# Design review of a minibinder against a DinB family protein

The target is a DinB family protein from a Chloroflexota bacterium.

Target sequence: MGLKRKITEFVAGLFLERPTQDKSYAELAQQLEEAGQSIEARLSERKYTEFNHRVLTHIIGIECWGQSRLRVFLGDPFVQDEYNGYRPARDVPWDELVGQFASTRSETISLARGLNSASVAPDKTVLHNQLGSLSARAWLRYLQTHASREIMQVR

Starting binder, 87 residues: DDDDDDDEDGIGLLPPQSLLRMRKKIADIAKKYGMPKSTAKKFLNEGYLDYINEEEDYVDFDSMNLDEMDKVVEKIAKKAVKKIKKQ

Predicted structure:
């Protein structure tokens, strides 16, 4: 096992796995809902700029990509792909894009509740392209914290 | 002790690829300027916000390799130190 892999596993363990190891899927779904409401509030106070549009398409792209990885826990086949293929089109109007974030977060919450209903084993993992194999709970935390961090670039 | 769960509030603003190096920066700044790690983390979060707001283009942290991220961490730390010295 190489040094980069050991560093990656340590990072994922410390920052994604440990903070979620005692949390239920239902609790993580609630955290996603609350974080999503905060993001929607910030978006409602911002107008279209080309810069803001790029930020939001990136956020949506990551979350939709993450949804495909969450679906693997629920039985979908794993596909080695990248988040850029999930970005909304550049010509989607800002107001529609803001609505797409809301619907995207709603689907993530639905998937988290699905993980709860299916009682997905805490030791099952799915690969993240940069962070290695993550539990479903770590994936949920990654998606929440990624969006909450990236929304701060919306001006 | 100092590597406990309070990191998630400050770390929620920082990219996950940067967090190990940021944790070291938090400790180094806290020691150098004689402040609690929580205060050093606050300055680093403010440095992060300054960094992203001063960039002319969108900063795509998810596309960065570790060397690129290390350079960004140093820029963030410089902004944090600048804020500390203004107090």

All structures and effects on binding described here are computed rather than measured.

Step 1. The predicted grip of the L20M/R23Y variant neither tightens nor loosens appreciably, so the starting design remains the incumbent, the best design so far. Both mutations lie in binder helix 1. Methionine trades the leucine's contact with target F10 for target I7 and V11, while tyrosine keeps the arginine's contact with target L14 and adds F15. This nonpolar face seems to accept several kinds of side chain.

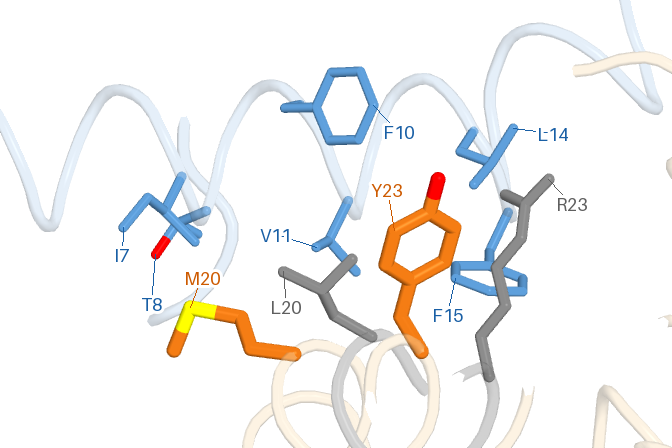
L20M/R23Y near target I7, F10, V11, L14 and F15, with old side chains gray, new ones orange and target residues blue. Only one of the repeated predictions is pictured each time, with dashes for its possible hydrogen bonds; the discussion ignores those that don't recur across predictions.

Step 2. Per the model, binding after I52V moves neither up nor down to speak of, and the incumbent stays. In binder helix 2, isoleucine rests against target M152 and Q153 and makes a backbone hydrogen bond to R155. Valine, one carbon smaller, gives up only M152, which suggests that this contact is dispensable.

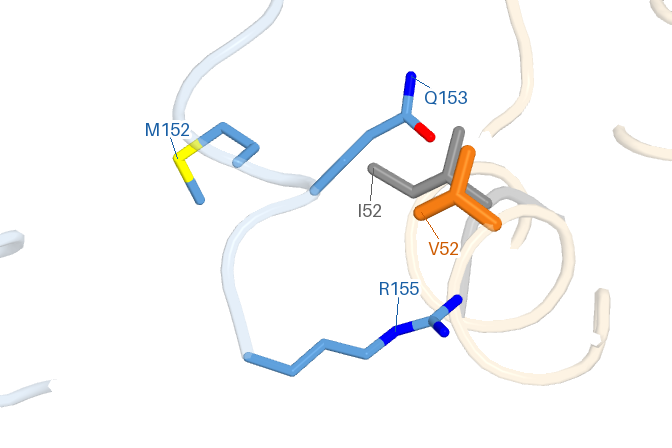
I52V beside target M152, Q153 and R155.

Step 3. V59P in the binder greatly weakens predicted binding and is dropped. The loop valine makes a backbone hydrogen bond to target Q153; with proline, the binder cannot be placed reliably. Proline lacks an amide hydrogen and restricts the backbone, so it may break that bond or distort the loop around it.

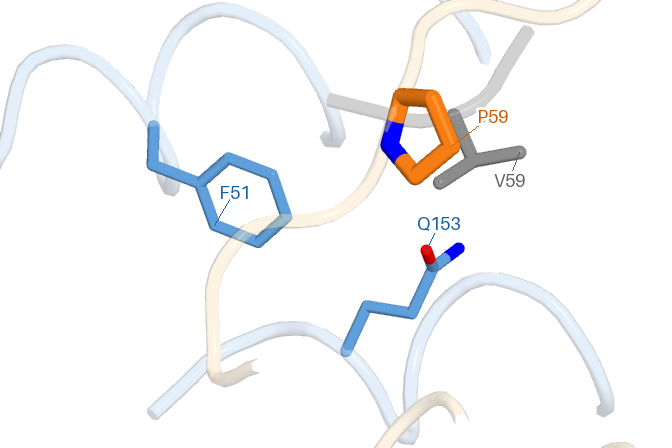
V59P beside target F51 and Q153.

Step 4. With Q17L, the binder is predicted to bind more strongly than the incumbent and replaces it. The helix 1 glutamine hydrogen-bonds to target Q130, whereas leucine packs against that residue. Elsewhere, binder M64 gains a backbone hydrogen bond to target Q130, and binder L66 meets target I7. Leucine is cheaper to bury than an amide and may let the surrounding interface settle more closely.

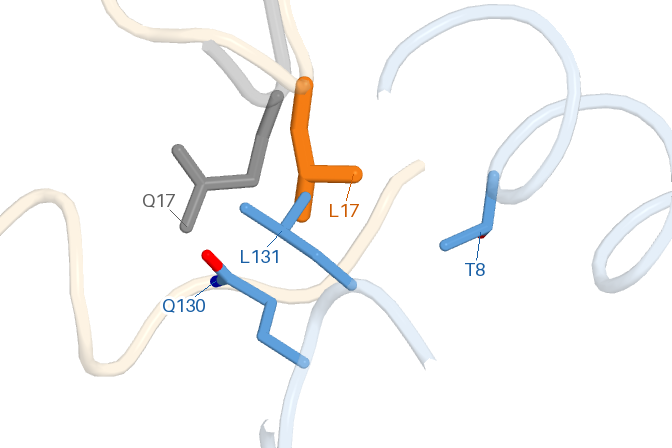
Q17L near target T8, Q130 and L131.

Step 5. L13E/L49V/D57M: computed binding deteriorates sharply versus the incumbent, which stands. The original residues only graze the target: loop L13 at target S148 and R149, helix 2 L49 at target M152, and loop D57 at target F51. The variant has no dependable pose. A glutamate near an arginine might look attractive, but nothing shows a salt bridge forming, and the loss cannot be assigned to one mutation.

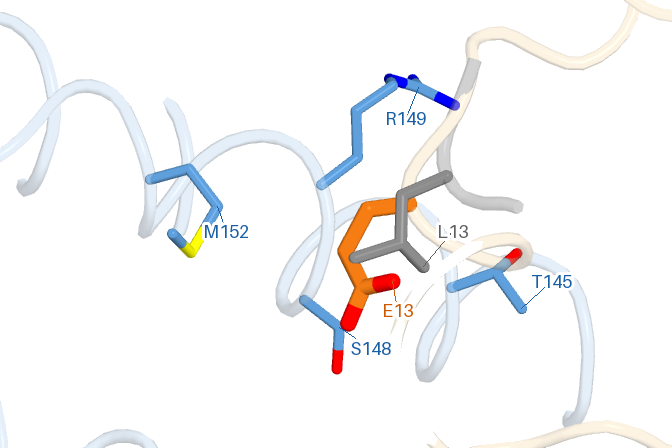
L13E near target T145, S148, R149 and M152.

Step 6. The modelled grip of the L13I/P16R variant loosens, and neither mutation is kept. Beforehand, binder L13 brushes target S148 and R149, and P16, at the start of binder helix 1, sits against target L131. Afterwards the placement is uncertain. A long, charged arginine may suit that nonpolar spot poorly, although the branching of isoleucine next to the loop backbone could also be responsible.

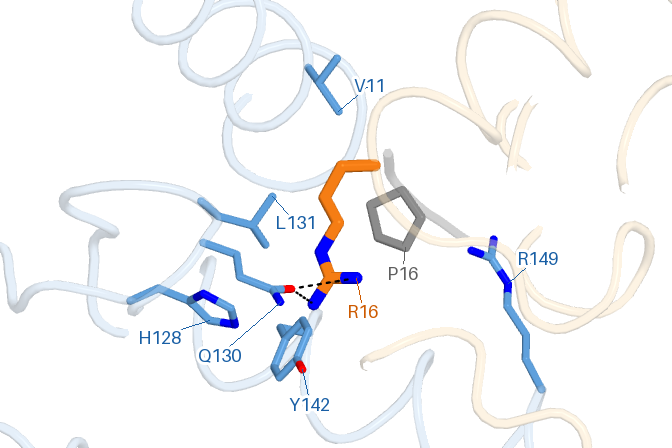
P16R among target residues including V11, Q130, L131 and Y142.

Step 7. Per the model, binding after L14A/L17V moves downward, leaving the incumbent in place. In the binder loop, a faint leucine contact with target R149 becomes a backbone hydrogen bond from alanine. Valine at 17 loses the packing against target Q130 and only skims V11 and L131. The binder's M64 and L66 contacts from step 4 disappear, as does a salt bridge from binder D67 to target K4. Valine may be too short here, but its effect is not isolated.

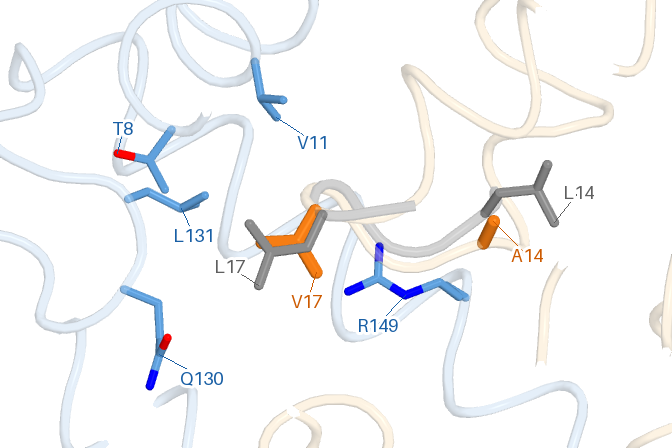
L14A/L17V near target V11, Q130, L131 and R149.

Step 8. L13I/E56D/V59A in the binder is expected to weaken binding severely and is discarded. Of these loop residues, L13 lightly touches target S148 and R149, E56 just reaches target F51, and V59 has its backbone bond to target Q153. No trustworthy pose emerges for the variant. Alanine can still make a backbone bond, so valine's side chain may help shape the loop, though either companion mutation could contribute.

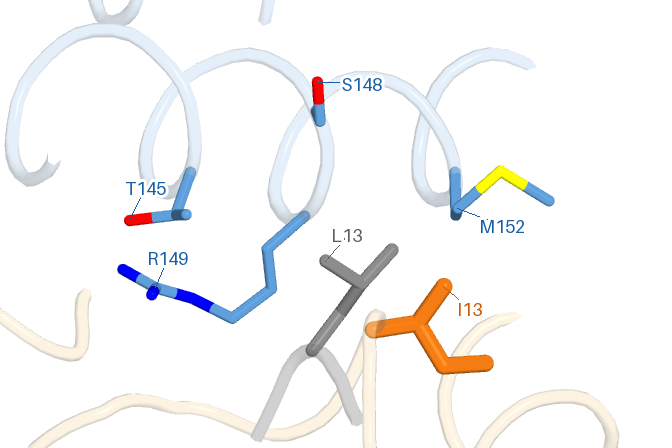
L13I near target T145, S148, R149 and M152.

Step 9. With L20Q/D67R, the binder is predicted to bind about as strongly as the incumbent, which is retained. In helix 1, glutamine keeps the leucine's contact with target F10 but not V11. In helix 3, arginine removes the salt bridge to target K4. Binder I11 and R23 pick up target F15 and F10, respectively, while binder M64 loses its bond to target Q130. Either gains offset losses, or the salt bridge is worth little.

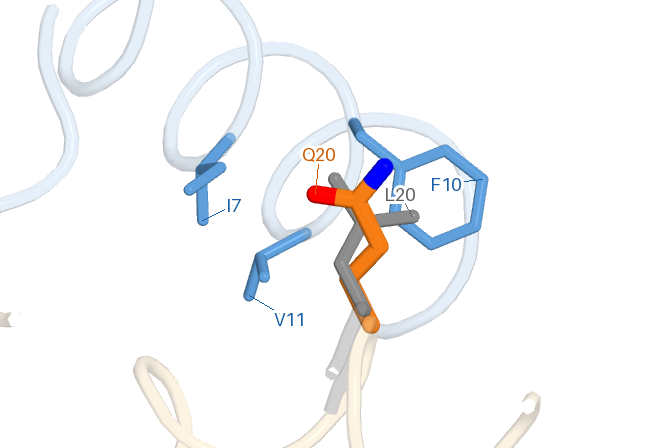
L20Q beside target I7, F10 and V11.

Step 10. L13N/L19Q/E55Q: modelled binding improves over the incumbent, and all three mutations go forward. Where the loop leucine hardly reached the target, N13 nestles against target T145, S148 and R149. Position 19 in helix 1 still lies on target F15, and loop position 55 keeps its backbone bond to target R155. The binder shifts: its P16 gains target V11 and L16, and its L20 gains target F15, while its L17, I52 and Y58 stop packing against target Q130, M152 and H58, respectively. A small amide plausibly suits the polar patch at 13 better than leucine does, but the credit belongs to the set.

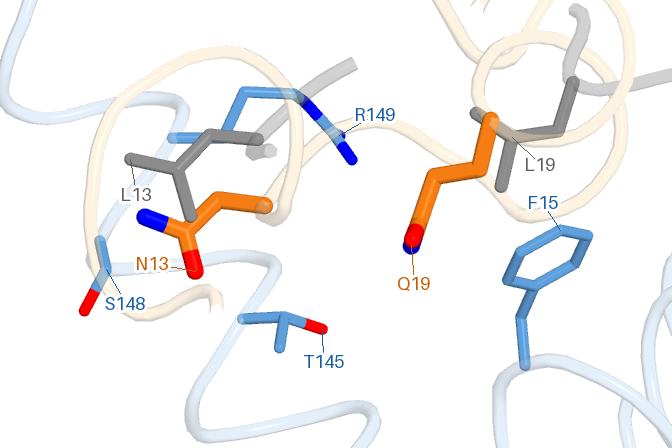
L13N/L19Q near target F15, T145, S148 and R149.

Step 11. The predicted grip of the L17I/R23Q/L49Y variant loosens drastically, so the incumbent holds. Before mutation, helix 1 has L17 at the edge of target I7 and V11 and R23 against target F15, while L49 in helix 2 scarcely meets target M152. The variant cannot be positioned with confidence. Altered branching at 17, shorter reach at 23 and extra bulk at 49 are all possible causes.

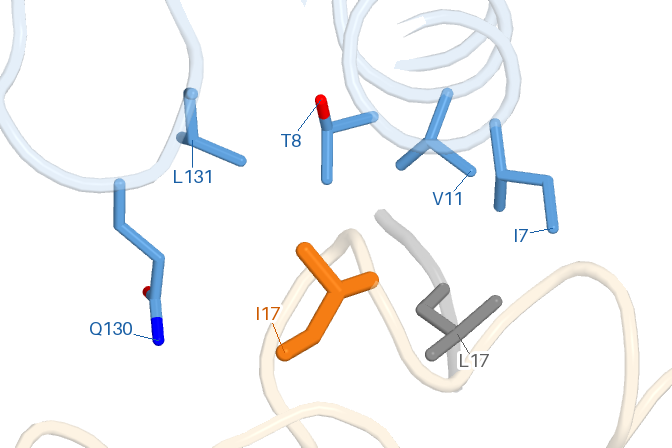
L17I near target I7, V11, Q130 and L131.

Step 12. Per the model, binding after S18F/E56D moves upward, making this variant the incumbent. Position 18 in helix 1 has no stable target contact as either serine or phenylalanine. Loop E56 grazes target R155, and the shorter aspartate grazes both R155 and F51. Binder L17 now sits firmly on target V11. An indirect effect on how the helix or loop is seated is possible, but the mutated residues' own contacts do not explain the gain.

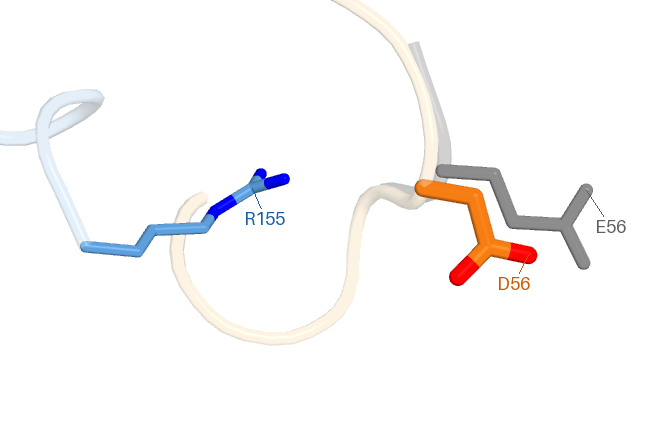
E56D beside target R155.

Step 13. E8D in the binder leaves predicted binding essentially as is and is not adopted. This residue belongs to the acidic loop at the binder's N-terminus and makes no lasting target contact before or after. Shortening it while preserving its charge probably changes little that the target encounters.

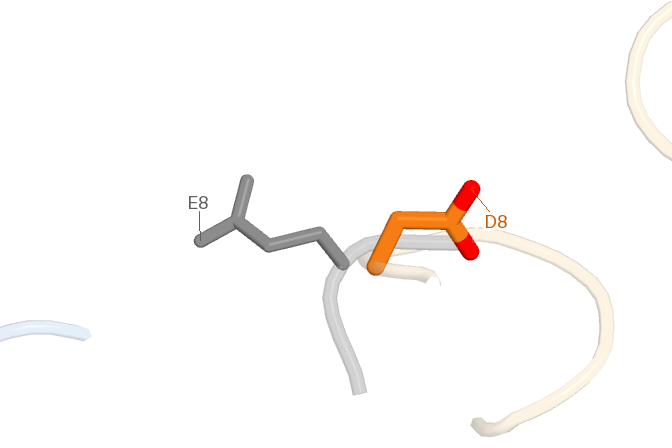
E8D, with no target residue close enough to be drawn.

Step 14. With D1E/L17V/R23I, the binder is expected to bind more weakly than the incumbent, which stays. The terminal residue has no steady partner in either form. In helix 1, position 17 still meets target V11 and position 23 still meets target F15, so the contacts do not account for the decline. Both new helix residues branch next to the backbone, which tends to destabilize helices. L17V also features in step 7, again with a companion mutation.

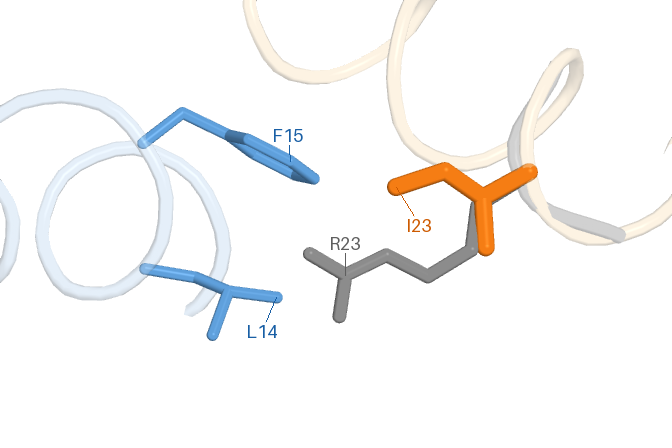
R23I beside target L14 and F15.

Step 15. Y48W/I52Q: computed binding deteriorates steeply versus the incumbent, and this helix 2 pair is rejected. Tryptophan loses the tyrosine's slight contact with target R149. Glutamine keeps the backbone bond to target R155 but loses the isoleucine's packing against Q153. The binder repositions, with its D57 forming a salt bridge to target R54 and its Y58 leaning on target R54 and H58. Meanwhile, binder N13, P16 and L20 leave target T145, L131 and V11, respectively. The new contacts apparently fail to repay the disruption.

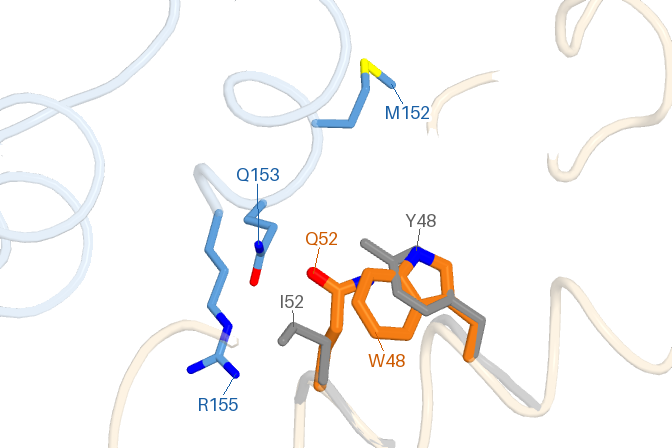
Y48W/I52Q near target M152, Q153 and R155, with the old binder laid onto the new pose.

Step 16. The modelled grip of the G12S/N53D variant stays about the same, and the incumbent is unchanged. Loop position 12 skims target R141 and T145 as glycine or serine. In helix 2, aspartate loses the asparagine's marginal contact with target M152. Binder I52 also stops packing against target Q153, which suggests that losing this contact is not enough to explain step 15.

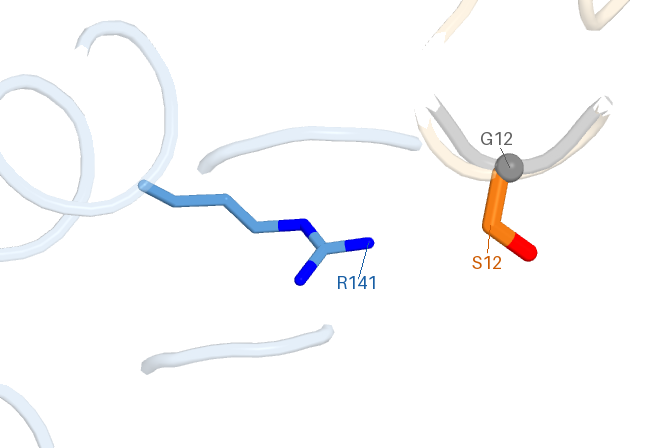
G12S beside target R141.

Step 17. Per the model, binding after N13V/Q19W moves far downward, and both mutations are dropped. In the incumbent, loop N13 fits against target T145, S148 and R149, with a backbone hydrogen bond to R149, and helix 1 Q19 rests on target F15. The variant yields no reliable arrangement. Valine may be a poor match for the polar patch, or tryptophan may crowd the phenylalanine; the two effects cannot be separated.

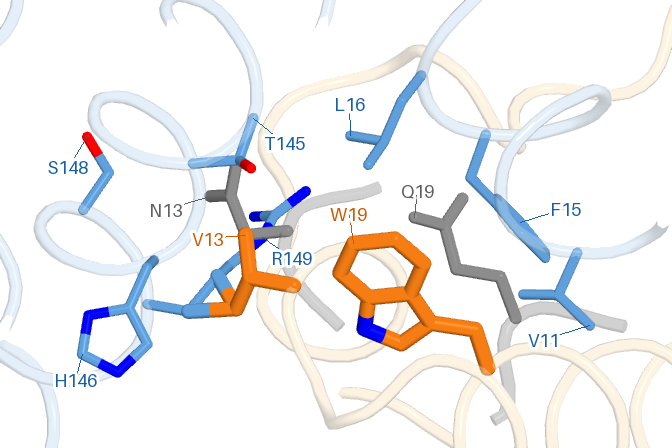
N13V/Q19W among target residues including F15, T145, S148 and R149.

The best design overall is the incumbent from step 12, carrying L13N/Q17L/S18F/L19Q/E55Q/E56D. It is predicted to bind far better than the starting design, and its interface is modelled with confidence.

Final binder: DDDDDDDEDGIGNLPPLFQLRMRKKIADIAKKYGMPKSTAKKFLNEGYLDYINEQDDYVDFDSMNLDEMDKVVEKIAKKAVKKIKKQ

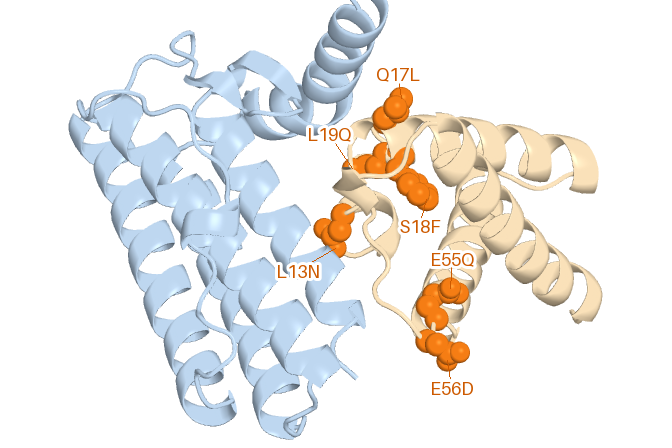
The whole final complex, with the target pale blue, the binder pale orange and side chains that differ from the start as orange spheres.

The predictions favor a binder that covers three parts of this target. The first is the nonpolar surface around target V11 and F15, met by binder helix 1. Binder P16 fits among target V11, A12, F15, L16 and L131, supported by binder L17, Q19, L20 and R23. Leucine at 17 is the only gain isolated by a single mutation. Positions 19, 20 and 23 appear to accept polar or nonpolar side chains with enough length to reach the surface.

The second is the polar patch at target T145, S148 and R149. The favored design puts asparagine at binder position 13, while binder L14, P15 and F61 surround target R149 and binder D62 forms a salt bridge with it, despite lying near the like-charged target E150.

The third lies around target Q153 and R155, held by backbone hydrogen bonds from binder I52, Q55 and V59. Position 52 accepts isoleucine or valine, and 59 is best left as valine. Binder Y58 lays its ring against target F51 and V55 and hydrogen-bonds to target H58 and E150, although no mutation tests its contribution.

The predictions argue most directly against proline at binder position 59. With less certainty, because the mutations come in groups, they disfavor valine or isoleucine at 13 and 17, glutamate at 13, arginine at 16, tryptophan at 19, and Y48W/I52Q. They favor preserving all three regions together over gaining contacts in one at the expense of another.